# Tracing the interface of a minibinder against an LNS2/PITP domain-containing protein

The target was an LNS2/PITP domain-containing protein from Bacillota.

Target sequence, possibly a single domain of that protein: MYSVLVFIDGTICDQRNRIQFVDTPYFNSEDNILSDLPTGGSLKCMTELSSKYKLIYIGARPDSYVDITRKWLKKVGFPEGEVYLGENQEERMKIVLELKDKNDFIAGIGDRWDDNELHLAIGCKSIILKEWEPNWDTVRKYI

Starting binder sequence: MYLSSEEARDIIDEILEAMQEVYLELQEILDESDDEELEEIALEALAFIEGVARQLDKFLPRR

The two are predicted to dock like this:
């Protein structure tokens, strides 16, 4: 079974409702994280992909937030999948290089071009969408 | 310069979207072609886009 790497914040998660708290301890509170909305169309597209592919979620949150991130995915209705978090590009690169040995990635989906670097390192197609407002028809066209 | 930071960011976002479409089409060429010269040109174009897009990303807010 092929895998798809999916970035969280900006790609499937719209955190703009809590941006007002960005420099406060409330920004990453459980209530604020669980109140994030999915980006438009992401639920439908991820559900479609999950019928054919294994989904692996990767994000830029501190790695202590894995459990709350899984809660958010479930609450919103995203397909179940492994969740990996690295606060910086070096940590995320280490994650994907380890995942490469265990997965056959066909594509990576993100919203920043440092996501492209990860996709190139694992050797898959790289789809970079508009942050917060992704066009999921791009994914349907190329995967 | 007469553009606000917000207007400049909107323009950068539009450029990045257009570059992503071209990037994906170049990747399709690599998947479908067995012409070595075309593949070399496509790989060079992909690398160019990657470099420019990474520079443009630096104008977006940090994650």
């Amino acid at each position: 079974m092929y895998s798809v790497l999916v970035f969280i914040d900006g790609t499937i998660c719209d955190q703009r409702n809590r941006i007002q708290f960005v420099d406060t301890p409330y920004f990453n509170s459980e209530d604020n994280i669980l109140s994030d909305l999915p980006t438009g169309g992401s639920l439908k597209c991820m559900t479609e992909l999950s019928s054919k592919y294994k989904l692996i979620y990767i994000g830029a949150r501190p790695d202590s937030y894995v459990d709350i991130t899984r809660k958010w995915l479930k609450k919103v209705g995203f397909p179940e999948g492994e969740v990996y978090l690295g606060e910086n590009q070096e940590e995320r690169m280490k994650i994907v290089l380890e995942l490469k040995d265990k997965n056959d990635f066909i594509a990576g989906i993100g919203d920043r071009w440092d996501d492209n670097e990860l996709h190139l390192a694992i050797g898959c197609k790289s789809i970079i969408l508009k942050e917060w407002e992704p066009n999921w028809d791009t994914v349907r066209k190329y995967i | 310069m007469y553009l606000s930071s917000e207007e400049a960011r909107d323009i950068i976002d539009e450029i990045l979207e257009a570059m992503q479409e071209v990037y994906l089409e170049l990747q399709e060429i690599l998947d479908e072609s067995d012409d070595e010269e075309l593949e070399e040109i496509a790989l060079e174009a992909l690398a160019f886009i990657e470099g420019v897009a990474r520079q443009l990303d630096k104008f977006l807010p940090r994650r």

All structures and binding effects described here were predicted, and none was measured.

## The middle of helix 1

The first candidate changed the binder's glutamine 20 to serine and leucine 24 to alanine. Gln20 had rested against the target's Ile128, and Leu24 against its Lys125, Ile127 and Tyr142. Owing to these changes, the complex was predicted to strengthen, and the candidate became the current lead.

Ser20 kept the Ile128 contact and added a hydrogen bond to that residue's backbone. Ala24 reached only Tyr142, while binder Gln27 settled against target Ser126. The new hydrogen bond may have outweighed the lost packing, but neither change was tested alone.

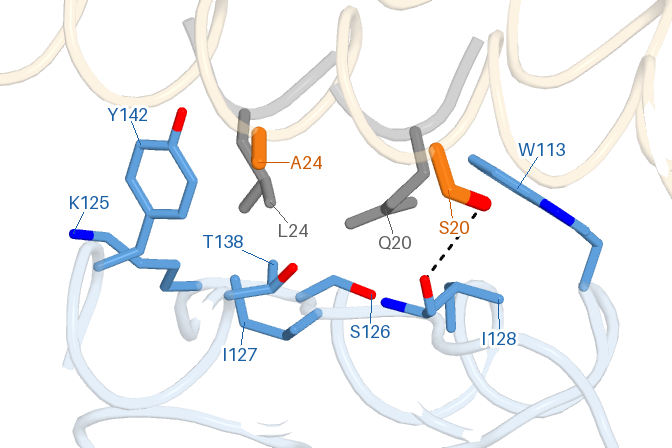
Glutamine 20 to serine and leucine 24 to alanine near target Lys125, Ile127, Ile128 and Tyr142, with old side chains gray, new ones orange and target residues blue. Dashes in these pictures mark polar contacts in a single prediction; only those that persist from model to model count as bonds in the text.

## Helix 1 and the C-terminal tail

The next candidate changed glutamate 21 to lysine and arginine 63 to alanine. Glu21 had only grazed target Tyr142. Arg63, at the binder's tip, had lain against the target's Phe7, Ala60 and Arg112 and formed salt bridges with its Asp111, Asp114 and Asp115. As for this pair, the binder ended up binding worse in the prediction, and the lead stood.

Lys21 remained peripheral, while Ala63 moved to target Ile19 and binder Leu60 lost contact with target Arg112. Removing the positive charge probably released the tail from the aspartate cluster.

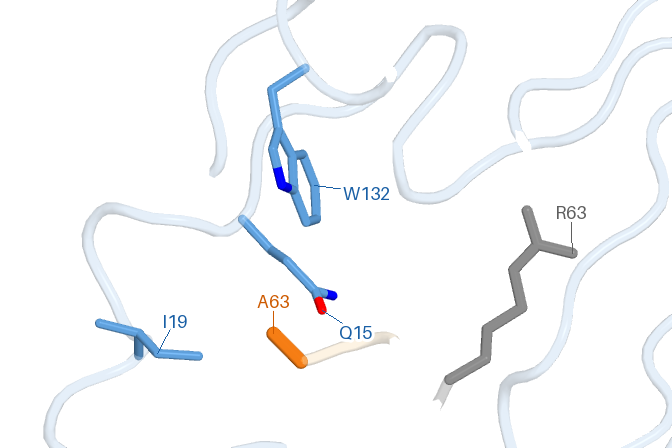
Arginine 63 to alanine, with the old binder laid onto the new pose, near target Gln15, Ile19 and Trp132.

Aspartate 13 to leucine came with lysine in place of leucine 16. Asp13 had no lasting partner, and Leu16 had just brushed target Trp113. The combination was a predicted gain for binding, and both changes were carried forward.

Leu13 lightly touched the target's Lys130 and Glu131, and Lys16 sat near its similarly charged Arg112. Binder Glu50 left target Leu120, and binder Arg63 lost its bridge to Asp114. These contacts did not explain the improvement.

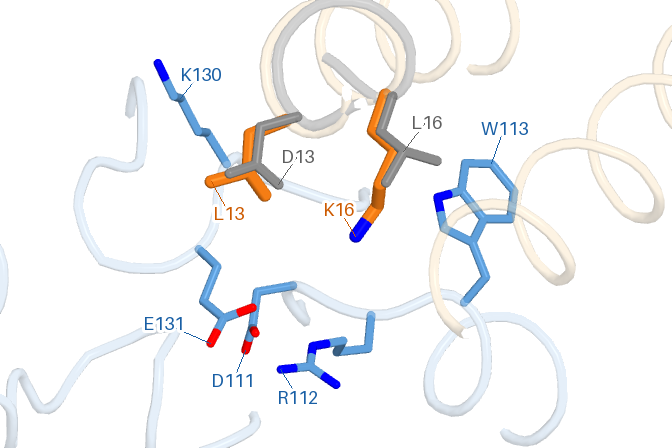
Leucine 16 to lysine and aspartate 13 to leucine near target Asp111, Arg112, Trp113, Lys130 and Glu131.

## The edges of the two helices, and the tail

Leucine 13 to phenylalanine was paired with glutamate 50 to alanine. Both old contacts were faint: Leu13 with target Lys130 and Glu131, and Glu50, on helix 2, with target Trp113, Asn116 and Leu120. Owing to the two changes, the modelled complex weakened, and neither was kept.

Phe13 leaned on Lys130 and Ala50 on Trp113, but binder Ile49 lost its hold on that tryptophan. The new contacts may have been a poor trade.

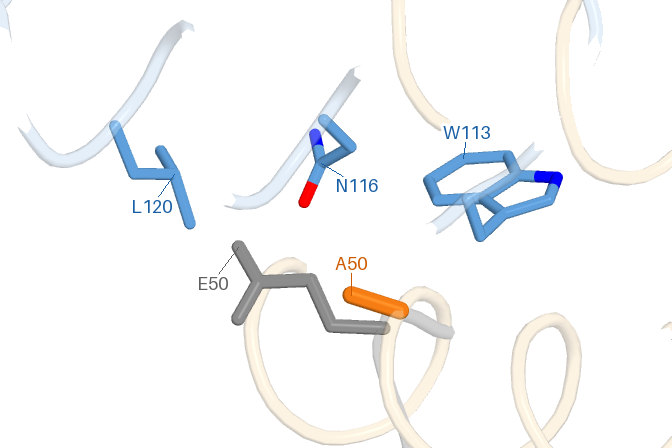
Glutamate 50 to alanine beside target Trp113, Asn116 and Leu120.

Another candidate changed glutamate 28 to aspartate and proline 61 to glutamate. Glu28 had formed a salt bridge with target Lys125 and touched Tyr142, while the backbone of Pro61 had hydrogen-bonded to target Arg112. With these changes, the binder ended up with far worse predicted binding than the current lead.

Asp28 kept both partners and Glu61 formed a salt bridge with Arg112, but the backbone hydrogen bond disappeared, as did some packing by binder Ser20 and Asp57. Proline restricts backbone motion, so replacing it may have loosened the tail.

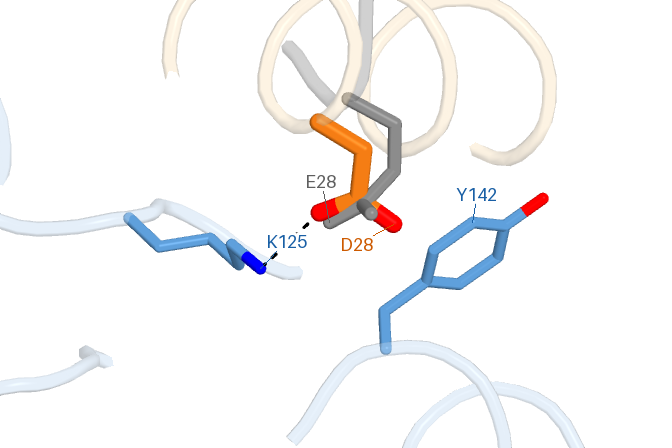
Glutamate 28 to aspartate beside target Lys125 and Tyr142.

Glutamate 28 to aspartate was tried again at the same site, now with leucine 26 to asparagine. Leu26 had made no steady contact with the target. This pair was a predicted loss for binding and was dropped.

Asp28 again kept its partners and Asn26 found none, but binder Glu25 and Asp31 lost their salt bridges to target Lys141 and Lys125, respectively. Aspartate and asparagine favor helices less than the residues they replaced, which could have unsettled this end of helix 1.

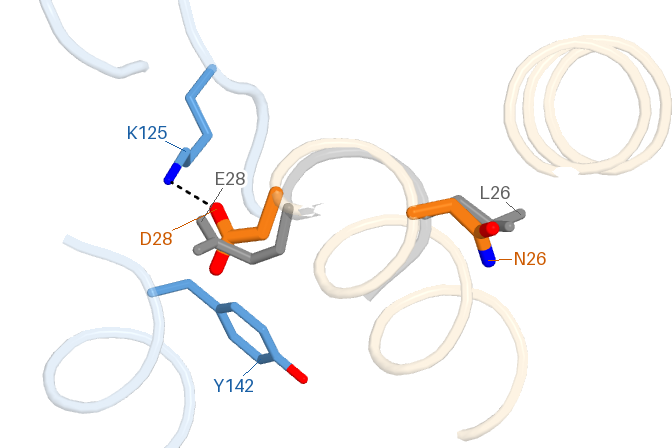
Glutamate 28 to aspartate and leucine 26 to asparagine, with target Lys125 and Tyr142.

## The target's Trp113 and the nearby aspartates

Tyrosine 23 to valine was combined with isoleucine 49 to tryptophan. Both old residues had pressed against target Trp113, and Tyr23 had also hydrogen-bonded to target Asn116. Owing to these changes, the predicted complex weakened greatly, and the lead stayed.

The binder could not be placed reliably, so there were no new contacts to interpret. Removing one ring and adding a larger one on the other helix may have spoiled the fit around Trp113.

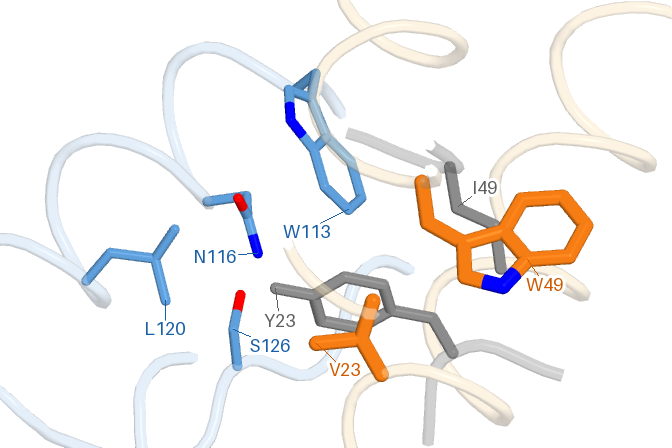
Tyrosine 23 to valine and isoleucine 49 to tryptophan, with target Trp113, Asn116 and Leu120.

Next came tyrosine 23 to leucine and glutamine 27 to methionine. Tyr23 had engaged target Trp113 and Asn116, and Gln27 had hydrogen-bonded to the backbone of target Ser126. As for this pair, the binder ended up binding far worse in the model, and the candidate was discarded.

Its position on the target was again uncertain. Neither new side chain could reproduce the old hydrogen bonds, a plausible cause.

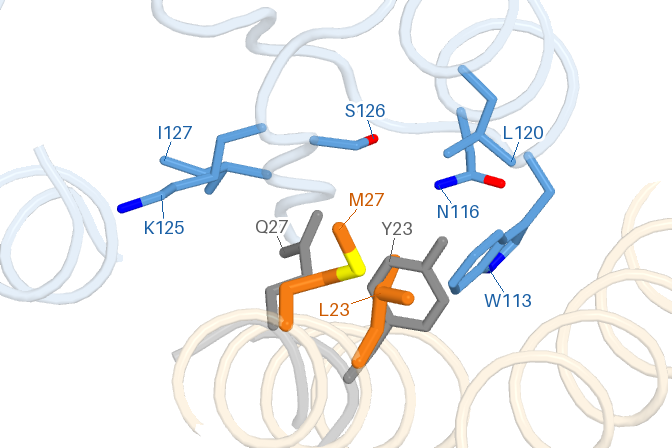
Tyrosine 23 to leucine and glutamine 27 to methionine, with target Trp113, Asn116 and Ser126.

Glutamate 50 to alanine returned alongside arginine 63 to phenylalanine. In the current lead, Glu50 skimmed the surface around target Trp113, and Arg63 bridged to target Asp111 and Asp115. The changes were a large predicted loss for binding and were not retained.

Phe63 moved to a hydrophobic patch formed by the target's Ile19, Val22 and Trp132. Ala50 again met Trp113 while binder Ile49 lost it. The new patch apparently did not compensate for the lost salt bridges, although Ala50 may have shared the blame.

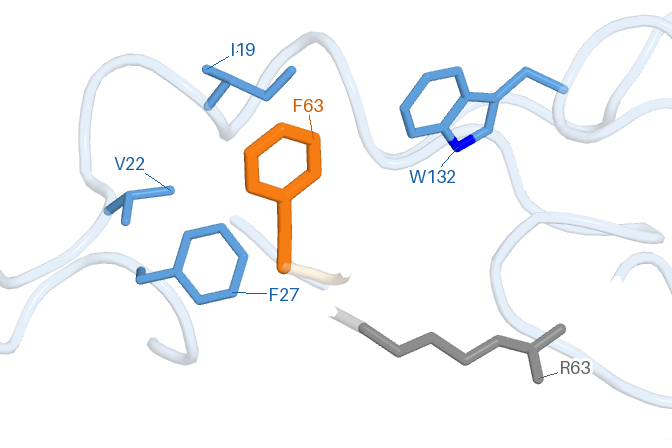
Arginine 63 to phenylalanine, with the old binder laid onto the new pose, near target Ile19, Val22 and Trp132.

## Helix 1 along the target's Lys130 and Tyr142

The following candidate changed glutamate 14 to aspartate and alanine 24 back to leucine. Glu14 had scarcely reached target Lys130, and Ala24 had touched only target Tyr142. Owing to these changes, the computed complex strengthened, and this became the current lead.

Binder Asp14 and Asp10 both formed salt bridges with Lys130, and Leu13 settled against that lysine and target Glu131. Leu24 regained target Lys125 and Ile127, although binder Gln27 and Asp31 lost contacts. Better charge pairing, fuller packing or both may have helped. Since improved candidates had changed position 24 in both directions, its own preference remained unresolved.

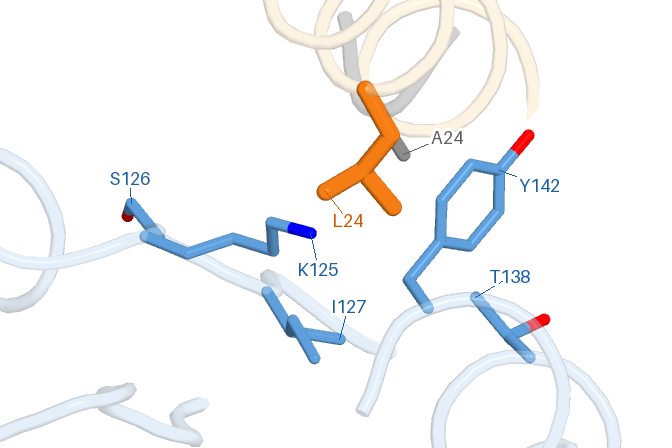
Alanine 24 to leucine among target Lys125, Ile127 and Tyr142.

## Binder position 23 and its surroundings

Tyrosine 23 to aspartate was joined by glutamate 28 to aspartate. Tyr23 had contacted the target's Trp113 and Asn116, and Glu28 its Lys125 and Tyr142. With both aspartates, the binder ended up with worse predicted binding, so the lead held.

Asp23 touched Trp113 without bonding to Asn116, and Asp28 kept its salt bridge but lost Tyr142. Binder Ile49 also left Trp113. A small charged group was probably a poor substitute for a ring beside the tryptophan.

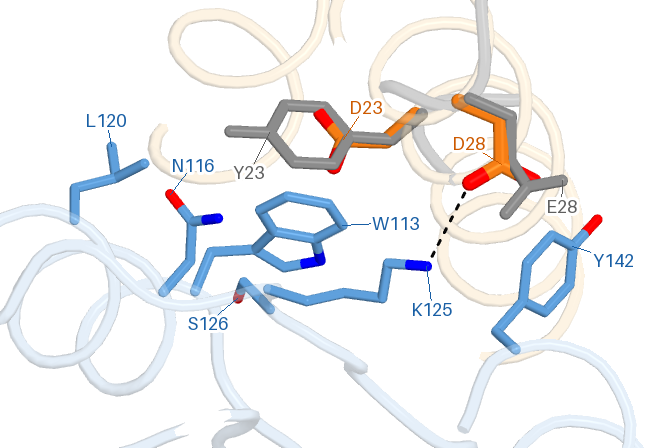
Tyrosine 23 to aspartate and glutamate 28 to aspartate near target Trp113, Asn116, Lys125 and Tyr142.

Arginine 9 to asparagine then accompanied tyrosine 23 to aspartate. Unlike Tyr23 at target Trp113, Arg9 had no regular partner. This combination was a predicted loss for binding and was set aside.

Asn9 found no partner either. The hydrogen bond to target Asn116 and the packing of binder Ile49 vanished again, and binder Asp10 lost its bridge to target Lys130. The repeated pattern pointed toward position 23.

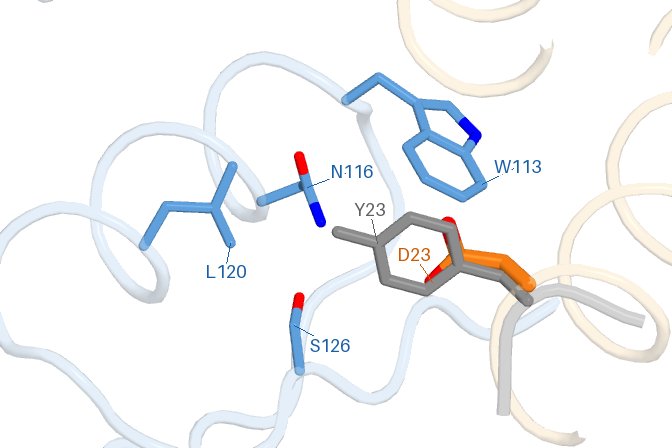
Tyrosine 23 to aspartate beside target Trp113, Asn116 and Leu120.

Leucine 13 to asparagine was tested with tyrosine 23 to glutamate. Leu13 had lain against the target's Lys130 and Glu131, and Tyr23 had engaged its Trp113 and Asn116. Owing to these changes, the complex was predicted to weaken sharply, and both were rejected.

Glu23 kept the Trp113 contact and the Asn116 hydrogen bond, while Asn13 retained only Lys130. Binder Leu24, Glu28 and Ile49 each lost some packing. The hydrogen bond alone seemed insufficient, though Asn13 may also have been costly.

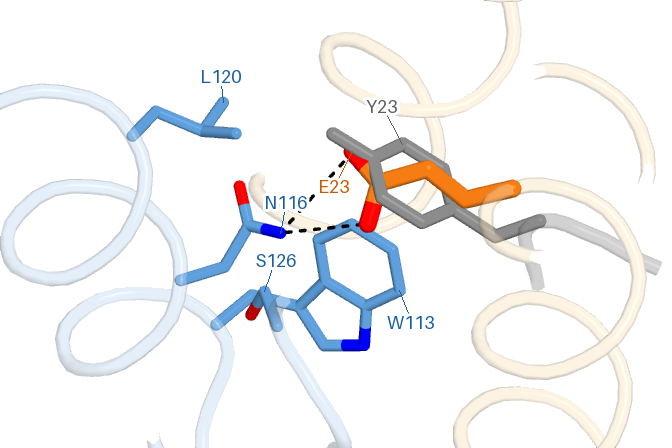
Tyrosine 23 to glutamate beside target Trp113, Asn116 and Leu120.

Tyrosine 23 to aspartate also appeared with arginine 62 to proline. The tyrosine had rested on target Trp113, whereas Arg62, in the tail, had no stable contact. As for this pairing, the binder ended up binding worse in the prediction, leaving the lead unchanged.

Pro62 stayed clear of the target. Binder Asp23, Ser20 and Glu50 all touched Trp113, but Ile49 no longer did. Those polar neighbors apparently could not replace the ring.

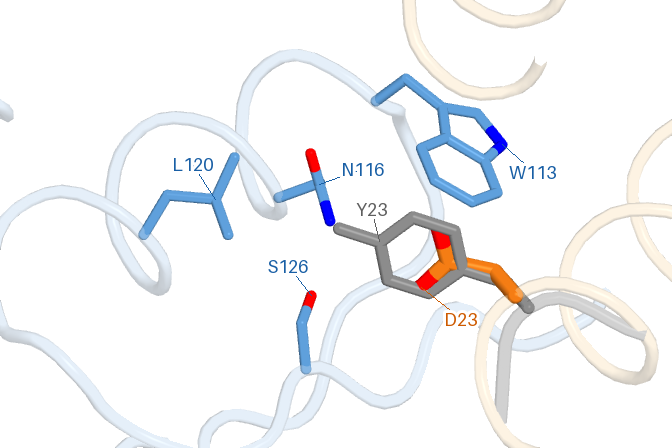
Tyrosine 23 to aspartate near target Trp113, Asn116 and Ser126.

## Helix 2 together with helix 1

Tyrosine 23 to leucine was paired with arginine 54 to methionine. Tyr23 had held target Trp113 and Asn116, and Arg54 had formed a salt bridge with target Glu117. The pair was a large loss for predicted binding and was not adopted.

Leu23 and Met54 still touched Trp113 and Glu117, respectively, but without the hydrogen bond or salt bridge. Binder Glu28 also lost its bridge to target Lys125, and Ile49 its packing. Hydrophobic contact alone seemed inadequate here.

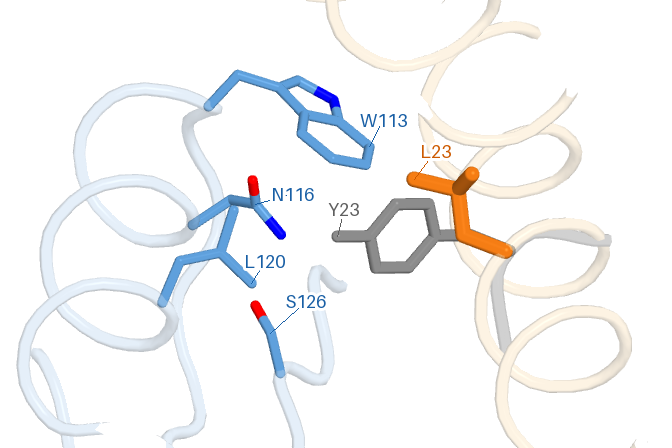
Tyrosine 23 to leucine beside target Trp113, Asn116 and Leu120.

Aspartate 10 to tyrosine was combined with alanine 53 to phenylalanine. Asp10 had bridged to the target's Lys130 near its Glu133, and Ala53 had sat against its Trp113. Owing to these changes, the modelled complex weakened severely, and the lead was retained.

Tyr10 made no lasting contact. Phe53 met Trp113 while binder Ile49 lost it, suggesting crowding, though the missing salt bridge could also have mattered.

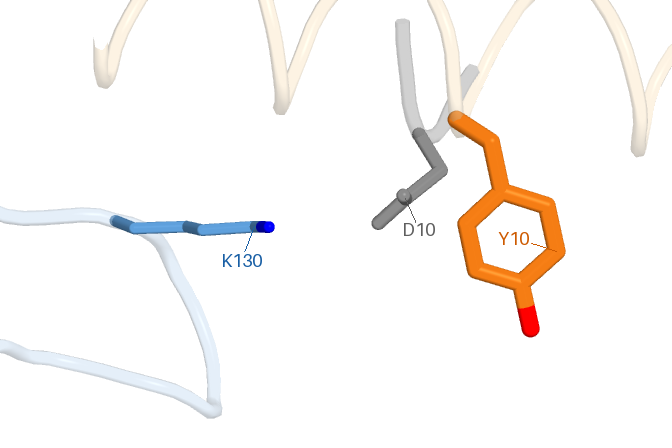
Aspartate 10 to tyrosine near target Lys130.

## The whole interface

The best design carried Leu13, Asp14, Lys16 and Ser20, with the original Leu24 restored. It was predicted to bind far better than the starting design, and its interface was modelled with confidence.

Final binder sequence: MYLSSEEARDIILDIKEAMSEVYLELQEILDESDDEELEEIALEALAFIEGVARQLDKFLPRR

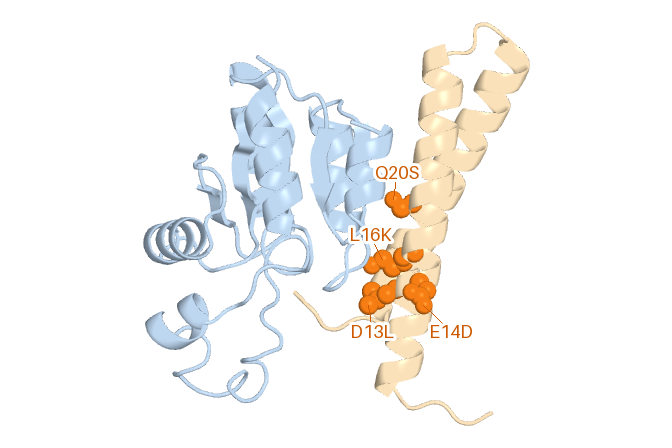
The whole final complex, with the target pale blue, the binder pale orange and side chains that differ from the start as orange spheres.

Because changes came in pairs, the preferences of single positions remained inferences. The predictions favored surrounding the target's Trp113 with binder Tyr23, Ile49, a small Ala53 and Asp57. Tyrosine offered both a ring and a hydrogen bond to target Asn116, and every candidate that replaced it fared worse.

Around that center, they favored complementary charges: acidic binder residues 10 and 14 for target Lys130, glutamates 25 and 28 for target Lys141 and Lys125, Arg54 for target Glu117, and Arg63 for the target's aspartate cluster. The favored binder also had a small hydrogen-bonding side chain at position 20, leucines for packing at 13 and 24, and proline at 61. Its Lys16 hydrogen-bonded to the backbone of target Asp111.

The predictions disfavored candidates that removed the binder's Tyr23 or Arg63, shortened Glu28 or Glu50, or put bulky aromatic side chains at positions 49 or 53 beside the target's tryptophan.